Researcher: The target is the transcriptional regulator SlyA from Bacillota: MYCYHSDSLYHIFGEIIRLHYHRSHNLLDKLGIYPGQPPMLLSLYHKDGQSQKELAEKIKIKPATITVMLGRMEKSELVTRRQDAEDQRISRVYITEKGKRVCEQLKQVFIALNGECFSNFSDDEKESLRKLLMKMRDNLVEASENKLDI

The starting design is a 79-residue minibinder: DDEEIFDFFDNVDDDGNLDDLDFGEAFFSILGVFAIFEVLMTDEDELSEEEYDRLITRELRRARYGIVRYRQIKKARRQ

In silico complex, binder last:
Amino acid sequence: MYCYHSDSLYHIFGEIIRLHYHRSHNLLDKLGIYPGQPPMLLSLYHKDGQSQKELAEKIKIKPATITVMLGRMEKSELVTRRQDAEDQRISRVYITEKGKRVCEQLKQVFIALNGECFSNFSDDEKESLRKLLMKMRDNLVEASENKLDI
Amino acid sequence: DDEEIFDFFDNVDDDGNLDDLDFGEAFFSILGVFAIFEVLMTDEDELSEEEYDRLITRELRRARYGIVRYRQIKKARRQ
């Protein structure tokens, strides 16, 4: 695959996105992490014992779909489900010790990537980069007039 | 719209691992994970529990929207 030889901001930005993705994927593969549904797992890692109904409402999916998804996570030993102590009609979801380990490994990947991206930056360089990137973000937000939030 | 909302999770395999997602699906999943960790690693005295929950929920929905949208574009190109 040819590298783009242009120093244009467009090509550099695109290459950073692709390199960051590639590095992320490699780190997750080396740890044996299977993160296809890790966003929901992270919600449970933060707030354990949520009901299936709460989770479905948060991500705007049908009850039947979340039942299938939680069944898959339970088969992978990432979560368990139990009836609520006060209302047997409520199914509550709990993260397992394996699920917690997956979340901690994901955290390690996040921290490692931040270190790899900025390890040789001074504080002044980080602040300057932050300001310039915020300008770009703000331009795209204005052009989209709230479409980026959907 | 309800059909769009369910497509993301109906197409994920039993384990939902990265090796079973194509490039675009994995890209949005990874973005979602890192966005959620940015929320989770915010100092506890800066955000209330309700603010954590709201921000995590927003990032869950953003990741899901990106994957659903990507799948729609990919499906349209095959036809």
């Amino acid at each position: 695959m040819y590298c783009y030889h242009s120093d244009s901001l467009y090509h550099i930005f695109g290459e950073i996105i692709r390199l960051h993705y590639h590095r992320s994927h490699n780190l997750l593969d080396k740890l044996g992490i299977y993160p296809g549904q890790p966003p929901m797992l992270l919600s449970l890692y933060h707030k354990d014992g949520q009901s299936q109904k709460e989770l479905a409402e948060k991500i705007k999916i049908k009850p039947a779909t979340i039942t299938v998804m939680l069944g898959r996570m339970e088969k992978s030993e990432l979560v368990t489900r139990r009836q609520d102590a006060e209302d047997q009609r409520i199914s509550r979801v709990y993260i397992t010790e394996k699920g917690k380990r997956v979340c901690e490994q994901l955290k390690q990947v996040f921290i490692a990537l931040n270190g790899e991206c900025f390890s040789n930056f001074s504080d002044d360089e980080k602040e300057s980069l932050r300001k310039l990137l915020m300008k770009m973000r703000d331009n795209l937000v204005e052009a989209s007039e709230n479409k980026l939030d959907i | 719209d309800d059909e769009e909302i369910f497509d993301f999770f109906d197409n994920v395999d039993d384990d939902g691992n990265l090796d079973d997602l194509d490039f675009g699906e994995a890209f949005f999943s990874i973005l979602g994970v890192f966005a959620i960790f940015e929320v989770l690693m915010t100092d506890e005295d800066e955000l209330s529990e309700e603010e954590y929950d709201r921000l995590i929920t927003r990032e869950l929905r953003r990741a899901r929207y990106g994957i659903v949208r990507y799948r729609q574009i990919k499906k349209a190109r095959r036809q």

How does it sit?

Modeller: Every structure and outcome here is computed, with no measured affinity behind it. The binder's second helix lays Ile30, Val33, Phe34, Ile36 and Phe37 across a largely hydrophobic target surface that includes Tyr21, Pro39, Leu42 and Phe110. Its third helix meets target His46 and Lys58, while its first rests against target Ile61, Thr65 and Met69. Substitutions are always in the binder, and this design is our initial running best.

Researcher: Would proline in place of Leu40 be expected to raise or lower binding?

Modeller: Lower it, most likely. Leu40 rests against target His46, and the mutant has no reliable pose. Proline lacks a backbone amide hydrogen, so it probably disturbs the second helix.

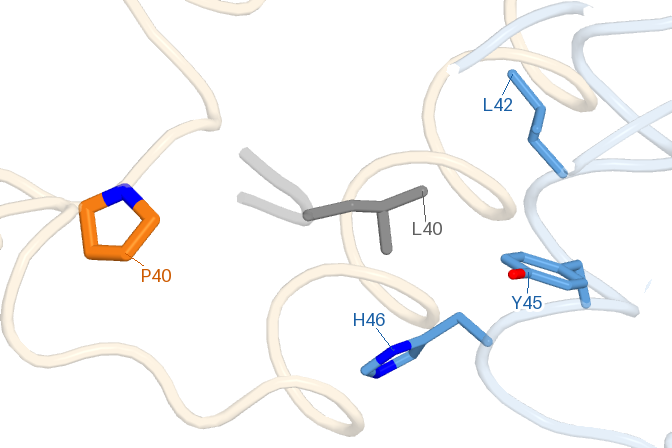
Proline (orange) in place of Leu40 (gray), overlaid on the earlier pose, with target Leu42, Tyr45 and His46 in blue. The close-ups each come from a single predicted structure, whose polar contacts are dashed; the text follows the consensus of the predictions, so the two can differ.

Researcher: Comment on whether serine in place of Ile56 favours or disfavours binding.

Modeller: It disfavours predicted binding. From the third helix, Ile56 lies against target Ser43 and His46. The mutant cannot be placed with confidence, perhaps because small, polar serine leaves that space unfilled.

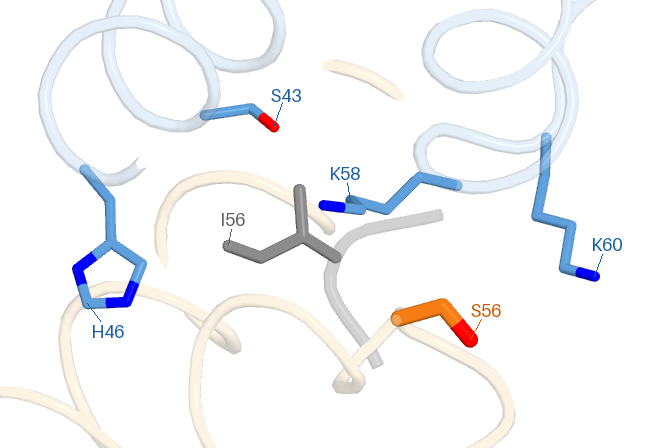
Serine in place of Ile56, with target Ser43, His46, Lys58 and Lys60.

Researcher: Do leucine in place of Glu49 and glycine in place of Arg62 compromise binding?

Modeller: Yes, they are predicted to. Glu49 only grazes target His46 and Arg62 has no consistent partner, yet the mutant's pose is uncertain. Flexible glycine may weaken the third helix, though the two effects cannot be separated.

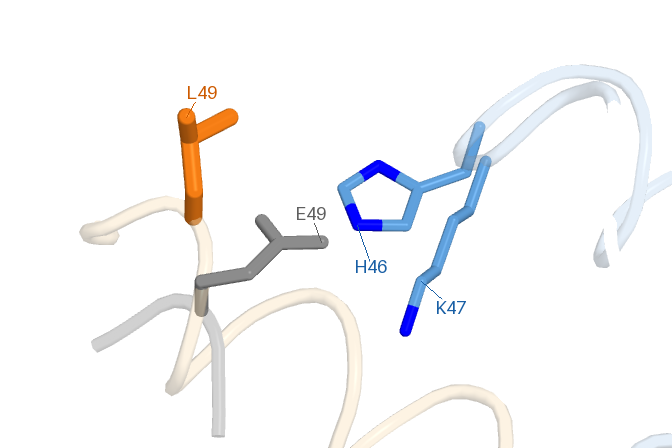
Leucine in place of Glu49, with target His46 and Lys47.

Researcher: Would tyrosine in place of Val12 be expected to raise or lower binding?

Modeller: Raise it, most likely, and this becomes the running best. Val12, in the loop after the first helix, touches target Gln37, whereas tyrosine makes no lasting contact. The binder changes position, but the local contacts do not explain the gain.

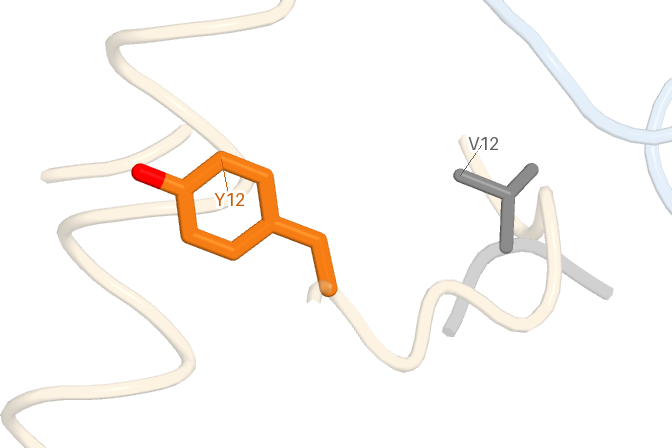
Tyrosine in place of Val12, with the earlier binder overlaid on the new pose and no target residue near enough to draw.

Researcher: Do glutamate in place of Asp10 and methionine in place of Arg62 favour or disfavour binding?

Modeller: They disfavour it in the prediction. In the running best, Asp10 on the first helix brushes target Lys62, and binder Arg62 now reaches target Ile150. No dependable pose emerges for the mutant, leaving the cause unclear.

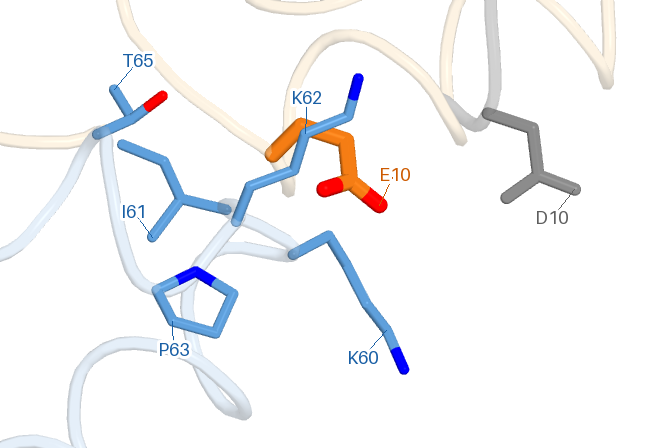
Glutamate in place of Asp10, overlaid on the earlier pose, with target Lys60, Lys62 and Thr65.

Researcher: Do valines in place of Ile5 and Phe6 compromise binding relative to the running best?

Modeller: Yes, modelled binding falls. By now Ile5 has no regular partner and Phe6 only skims target Lys60. The valines meet target Ile61 and Thr65 respectively, so added contact on the first helix need not mean a better design.

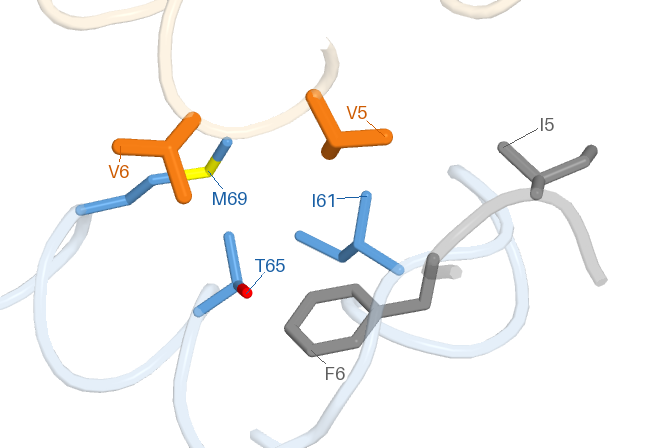
Valines in place of Ile5 and Phe6, with the earlier binder overlaid on the new pose beside target Ile61, Thr65 and Met69.

Researcher: Would leucine in place of Phe37 and lysine in place of Tyr52 raise or lower binding?

Modeller: They are expected to raise it greatly, and both carry forward. Leu37 keeps the ring's target partners, Leu42, Leu106, Lys107 and Phe110, and Lys52 stays against target His46. Binder Asp19 gains target Tyr34, while binder Leu40 takes over from Val33 against target Leu42. Leucine may fit the hydrophobic pocket more comfortably, but neither substitution can be credited alone.

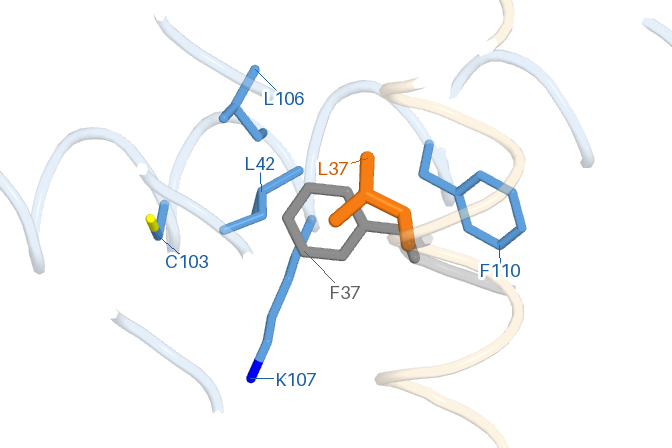
Leucine in place of Phe37, with target Leu42, Leu106, Lys107 and Phe110.

Researcher: Comment on whether asparagine in place of Glu49 and phenylalanine in place of Lys52 favour or disfavour binding.

Modeller: They strongly disfavour predicted binding. Both positions meet target His46 much as before, but the binder moves. In its loop, Asn17 leaves target Arg72, and Leu18 loses a backbone hydrogen bond with target Gly36, settling against target His25, Leu28 and Pro35. Position 52 may prefer lysine to an aromatic ring, though the asparagine could also be responsible.

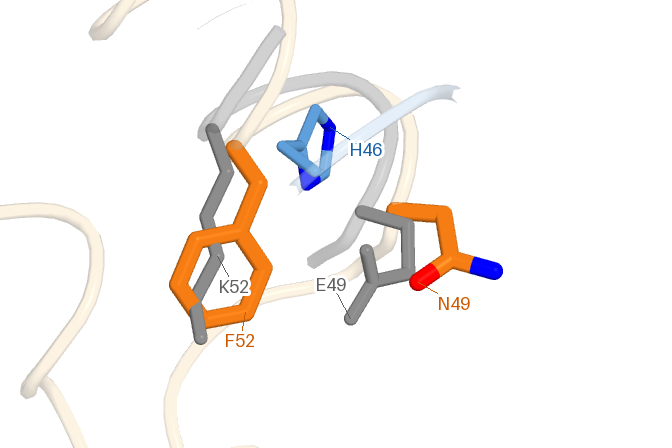
Phenylalanine in place of Lys52 and asparagine in place of Glu49, with target His46.

Researcher: Does phenylalanine in place of Leu21 compromise binding?

Modeller: Yes, severely, according to the prediction. Either side chain sits against target Pro35 and Gly36, but the bulkier ring seems to displace the loop. Binder Leu18 loses target Gly36, and target Arg72 trades binder Asn17 for backbone hydrogen bonds involving binder Tyr12 and Asp13.

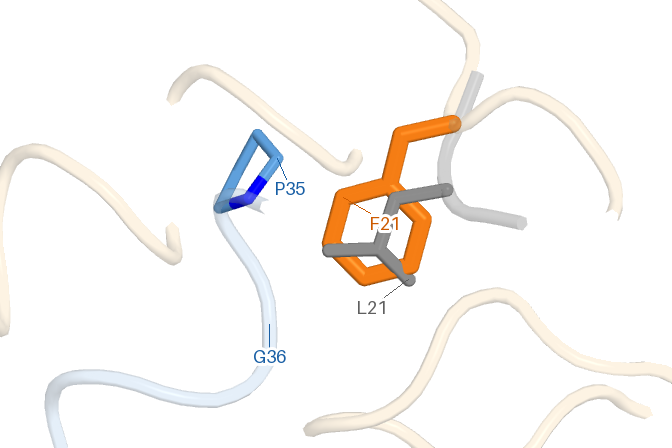
Phenylalanine in place of Leu21, with target Pro35 and Gly36.

Researcher: Would glutamine in place of Ser29 be expected to raise or lower binding?

Modeller: Lower it, most likely. Ser29, on the second helix, hydrogen-bonds to the backbone of target Pro35. Glutamine, probably too long for that geometry, merely brushes target Pro35 and Gly36. The pose changes, and binder Leu18 again loses its backbone bond.

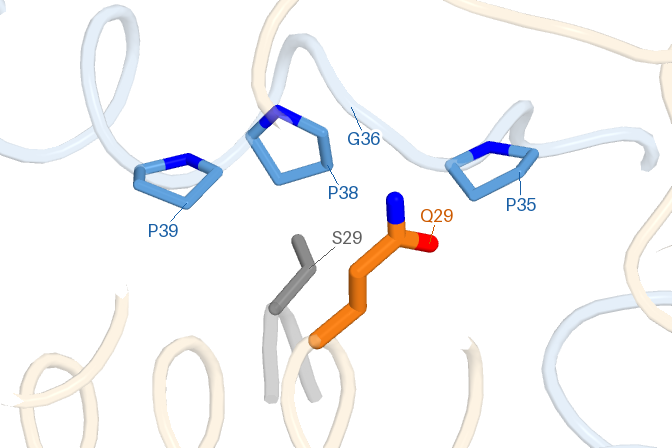
Glutamine in place of Ser29, with target Pro35, Gly36, Pro38 and Pro39.

Researcher: Do leucine in place of Ile36 and lysine in place of Met41 favour or disfavour binding?

Modeller: They disfavour computed binding by a wide margin. Leucine retains target Pro39 and Leu42. Met41, further along the second helix, covers target Lys107, Phe110 and Ile111, whereas lysine hardly reaches Phe110. Placing a positive charge on a greasy patch beside another lysine is a plausible cause, although it is not tested alone.

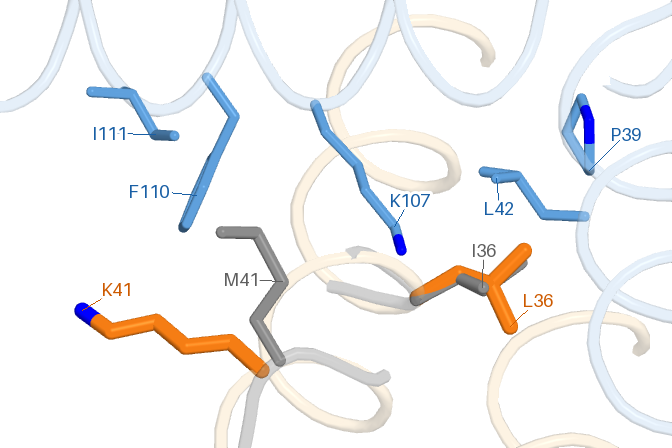
Leucine in place of Ile36 and lysine in place of Met41, with target Pro39, Leu42, Lys107, Phe110 and Ile111.

Researcher: Do tryptophans in place of Val33 and Thr57 compromise binding?

Modeller: Yes, the predicted loss is large. Val33 nestles against target Pro38 and Pro39, and Thr57 against target Lys58. Trp33 spreads as far as target Leu28 and Leu106, while Trp57 adds target Leu55 and Ile59. Their bulk probably forces the accompanying move, in which the binder's loop loses hydrogen bonds to target Gly36 and Gln37.

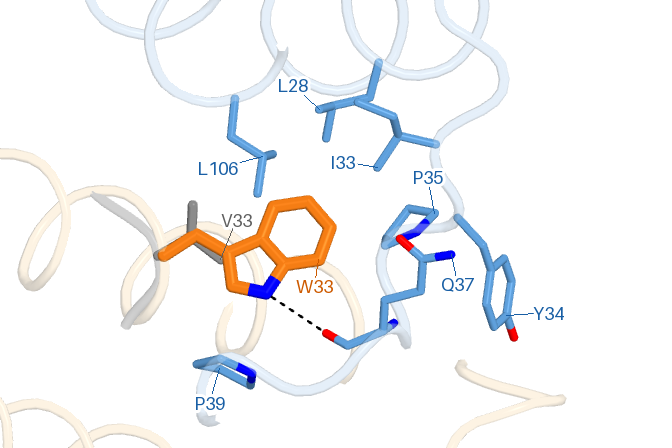
Tryptophan in place of Val33, with target residues including Leu28, Tyr34, Gln37, Pro39 and Leu106.

Researcher: Would aspartate in place of Glu38 be expected to raise or lower binding?

Modeller: Lower it, most likely. Both acids touch target Phe110, but the binder repositions and its loop loses contacts with target Gly36 and Arg72. Aspartate is shorter and a poorer helix former, which may matter within the second helix.

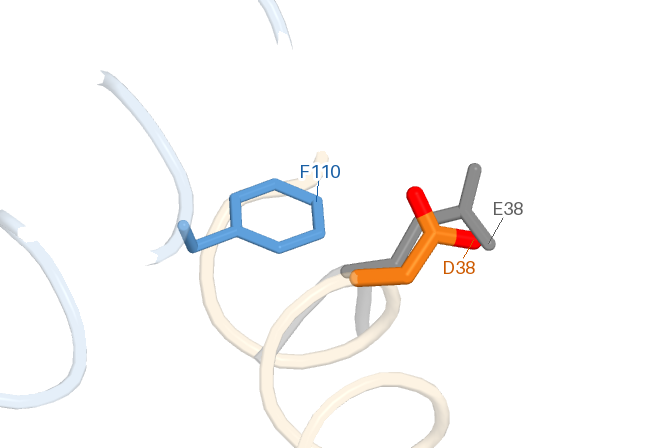
Aspartate in place of Glu38, with target Phe110.

Researcher: Comment on whether glutamate in place of Asp19 and valine in place of Ile30 favour or disfavour binding.

Modeller: They heavily disfavour modelled binding. From the loop, Asp19 touches target Tyr34, hydrogen-bonds to target Gln37 and forms a salt bridge with target Arg72. Glutamate keeps none of these, despite its matching charge. As the pose changes, valine retains target Tyr21 but exchanges His25 and Leu28 for Pro35. Side-chain length may matter at either position.

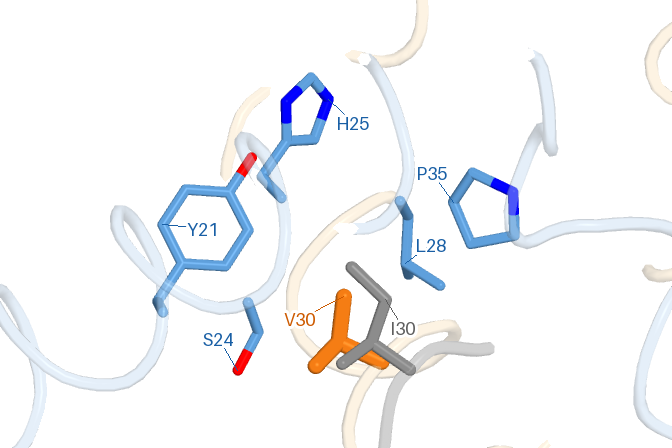
Valine in place of Ile30, with target Tyr21, His25, Leu28 and Pro35.

Researcher: Do aspartate in place of Phe6 and proline in place of Phe23 compromise binding?

Modeller: No, they are a predicted improvement and join the running best. Phe6 has no stable partner at this stage, while aspartate lightly touches the oppositely charged target Lys60. Pro23 gives up packing against target Tyr21 and His22 but keeps the backbone hydrogen bond to Tyr21, and binder Asn17 gains a hydrogen bond to target Arg72. Proline is often tolerated near the start of a helix, as here, so either substitution might contribute.

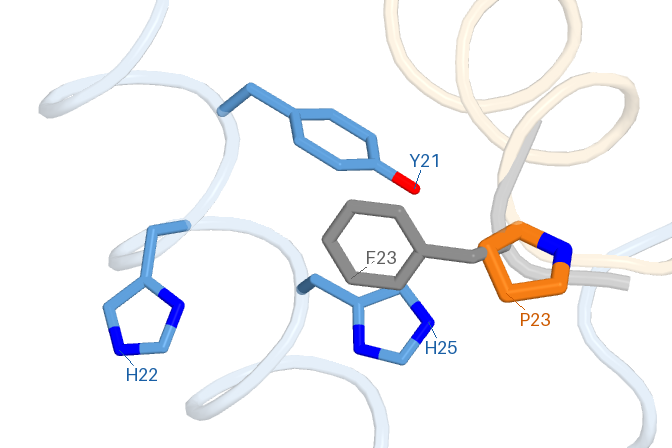
Proline in place of Phe23, with target Tyr21, His22 and His25.

Researcher: Would leucine in place of Phe9 be expected to raise or lower binding?

Modeller: Raise it, most likely, so it is kept. Both residues lie against target Lys60, but binder Asp6 and Asp10 now close in on that lysine too, with Asp10 forming a salt bridge. The smaller leucine may give them room to approach.

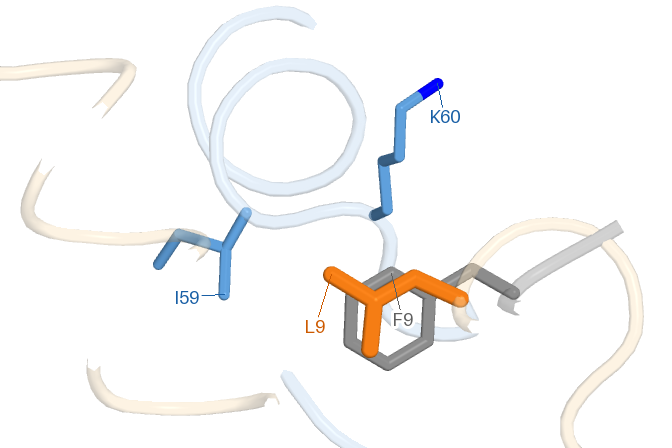
Leucine in place of Phe9, with target Ile59 and Lys60.

Researcher: Which design ranks best overall?

Modeller: The one carrying Asp6, Leu9, Tyr12, Pro23, Leu37 and Lys52. It has a confidently modelled interface and far better predicted binding than the start. Its sequence is: DDEEIDDFLDNYDDDGNLDDLDPGEAFFSILGVFAILEVLMTDEDELSEEEKDRLITRELRRARYGIVRYRQIKKARRQ

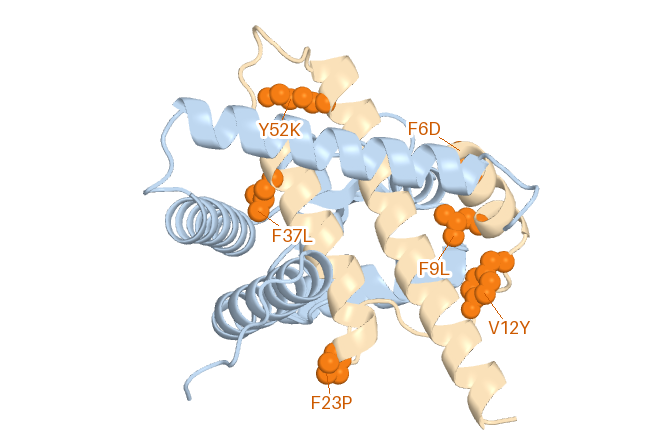
The final complex, with the target pale blue, the binder pale orange and the side chains that differ from the start as orange spheres.

Researcher: What does this target want from a binder?

Modeller: The predictions favour a closely fitted hydrophobic face on the second helix. Binder Ile30, Val33, Phe34, Ile36, Leu37, Leu40 and Met41 cover the target around Tyr21, Pro39, Leu42 and Phe110, while small, polar Ser29 bonds to the target backbone. On the third helix, they favour hydrophobic Ile56 against target His46, with binder Lys52 alongside and Asp53 paired with target Lys58.

They also favour a loop held against target Gly36, with leucine at binder position 21. In the best design, binder Asp19 supplies that backbone bond as well as the salt bridge to target Arg72. On the first helix, Asp6, Leu9 and Asp10 offer target Lys60 both negative charge and nonpolar packing.

They disfavour proline at binder position 40, serine at 56, larger side chains at 21 and 29, and a shorter acid at 38. On the less certain evidence of paired substitutions, they also argue against tryptophans at 33 and 57, lysine at 41, glutamate at 19 and valine at 30.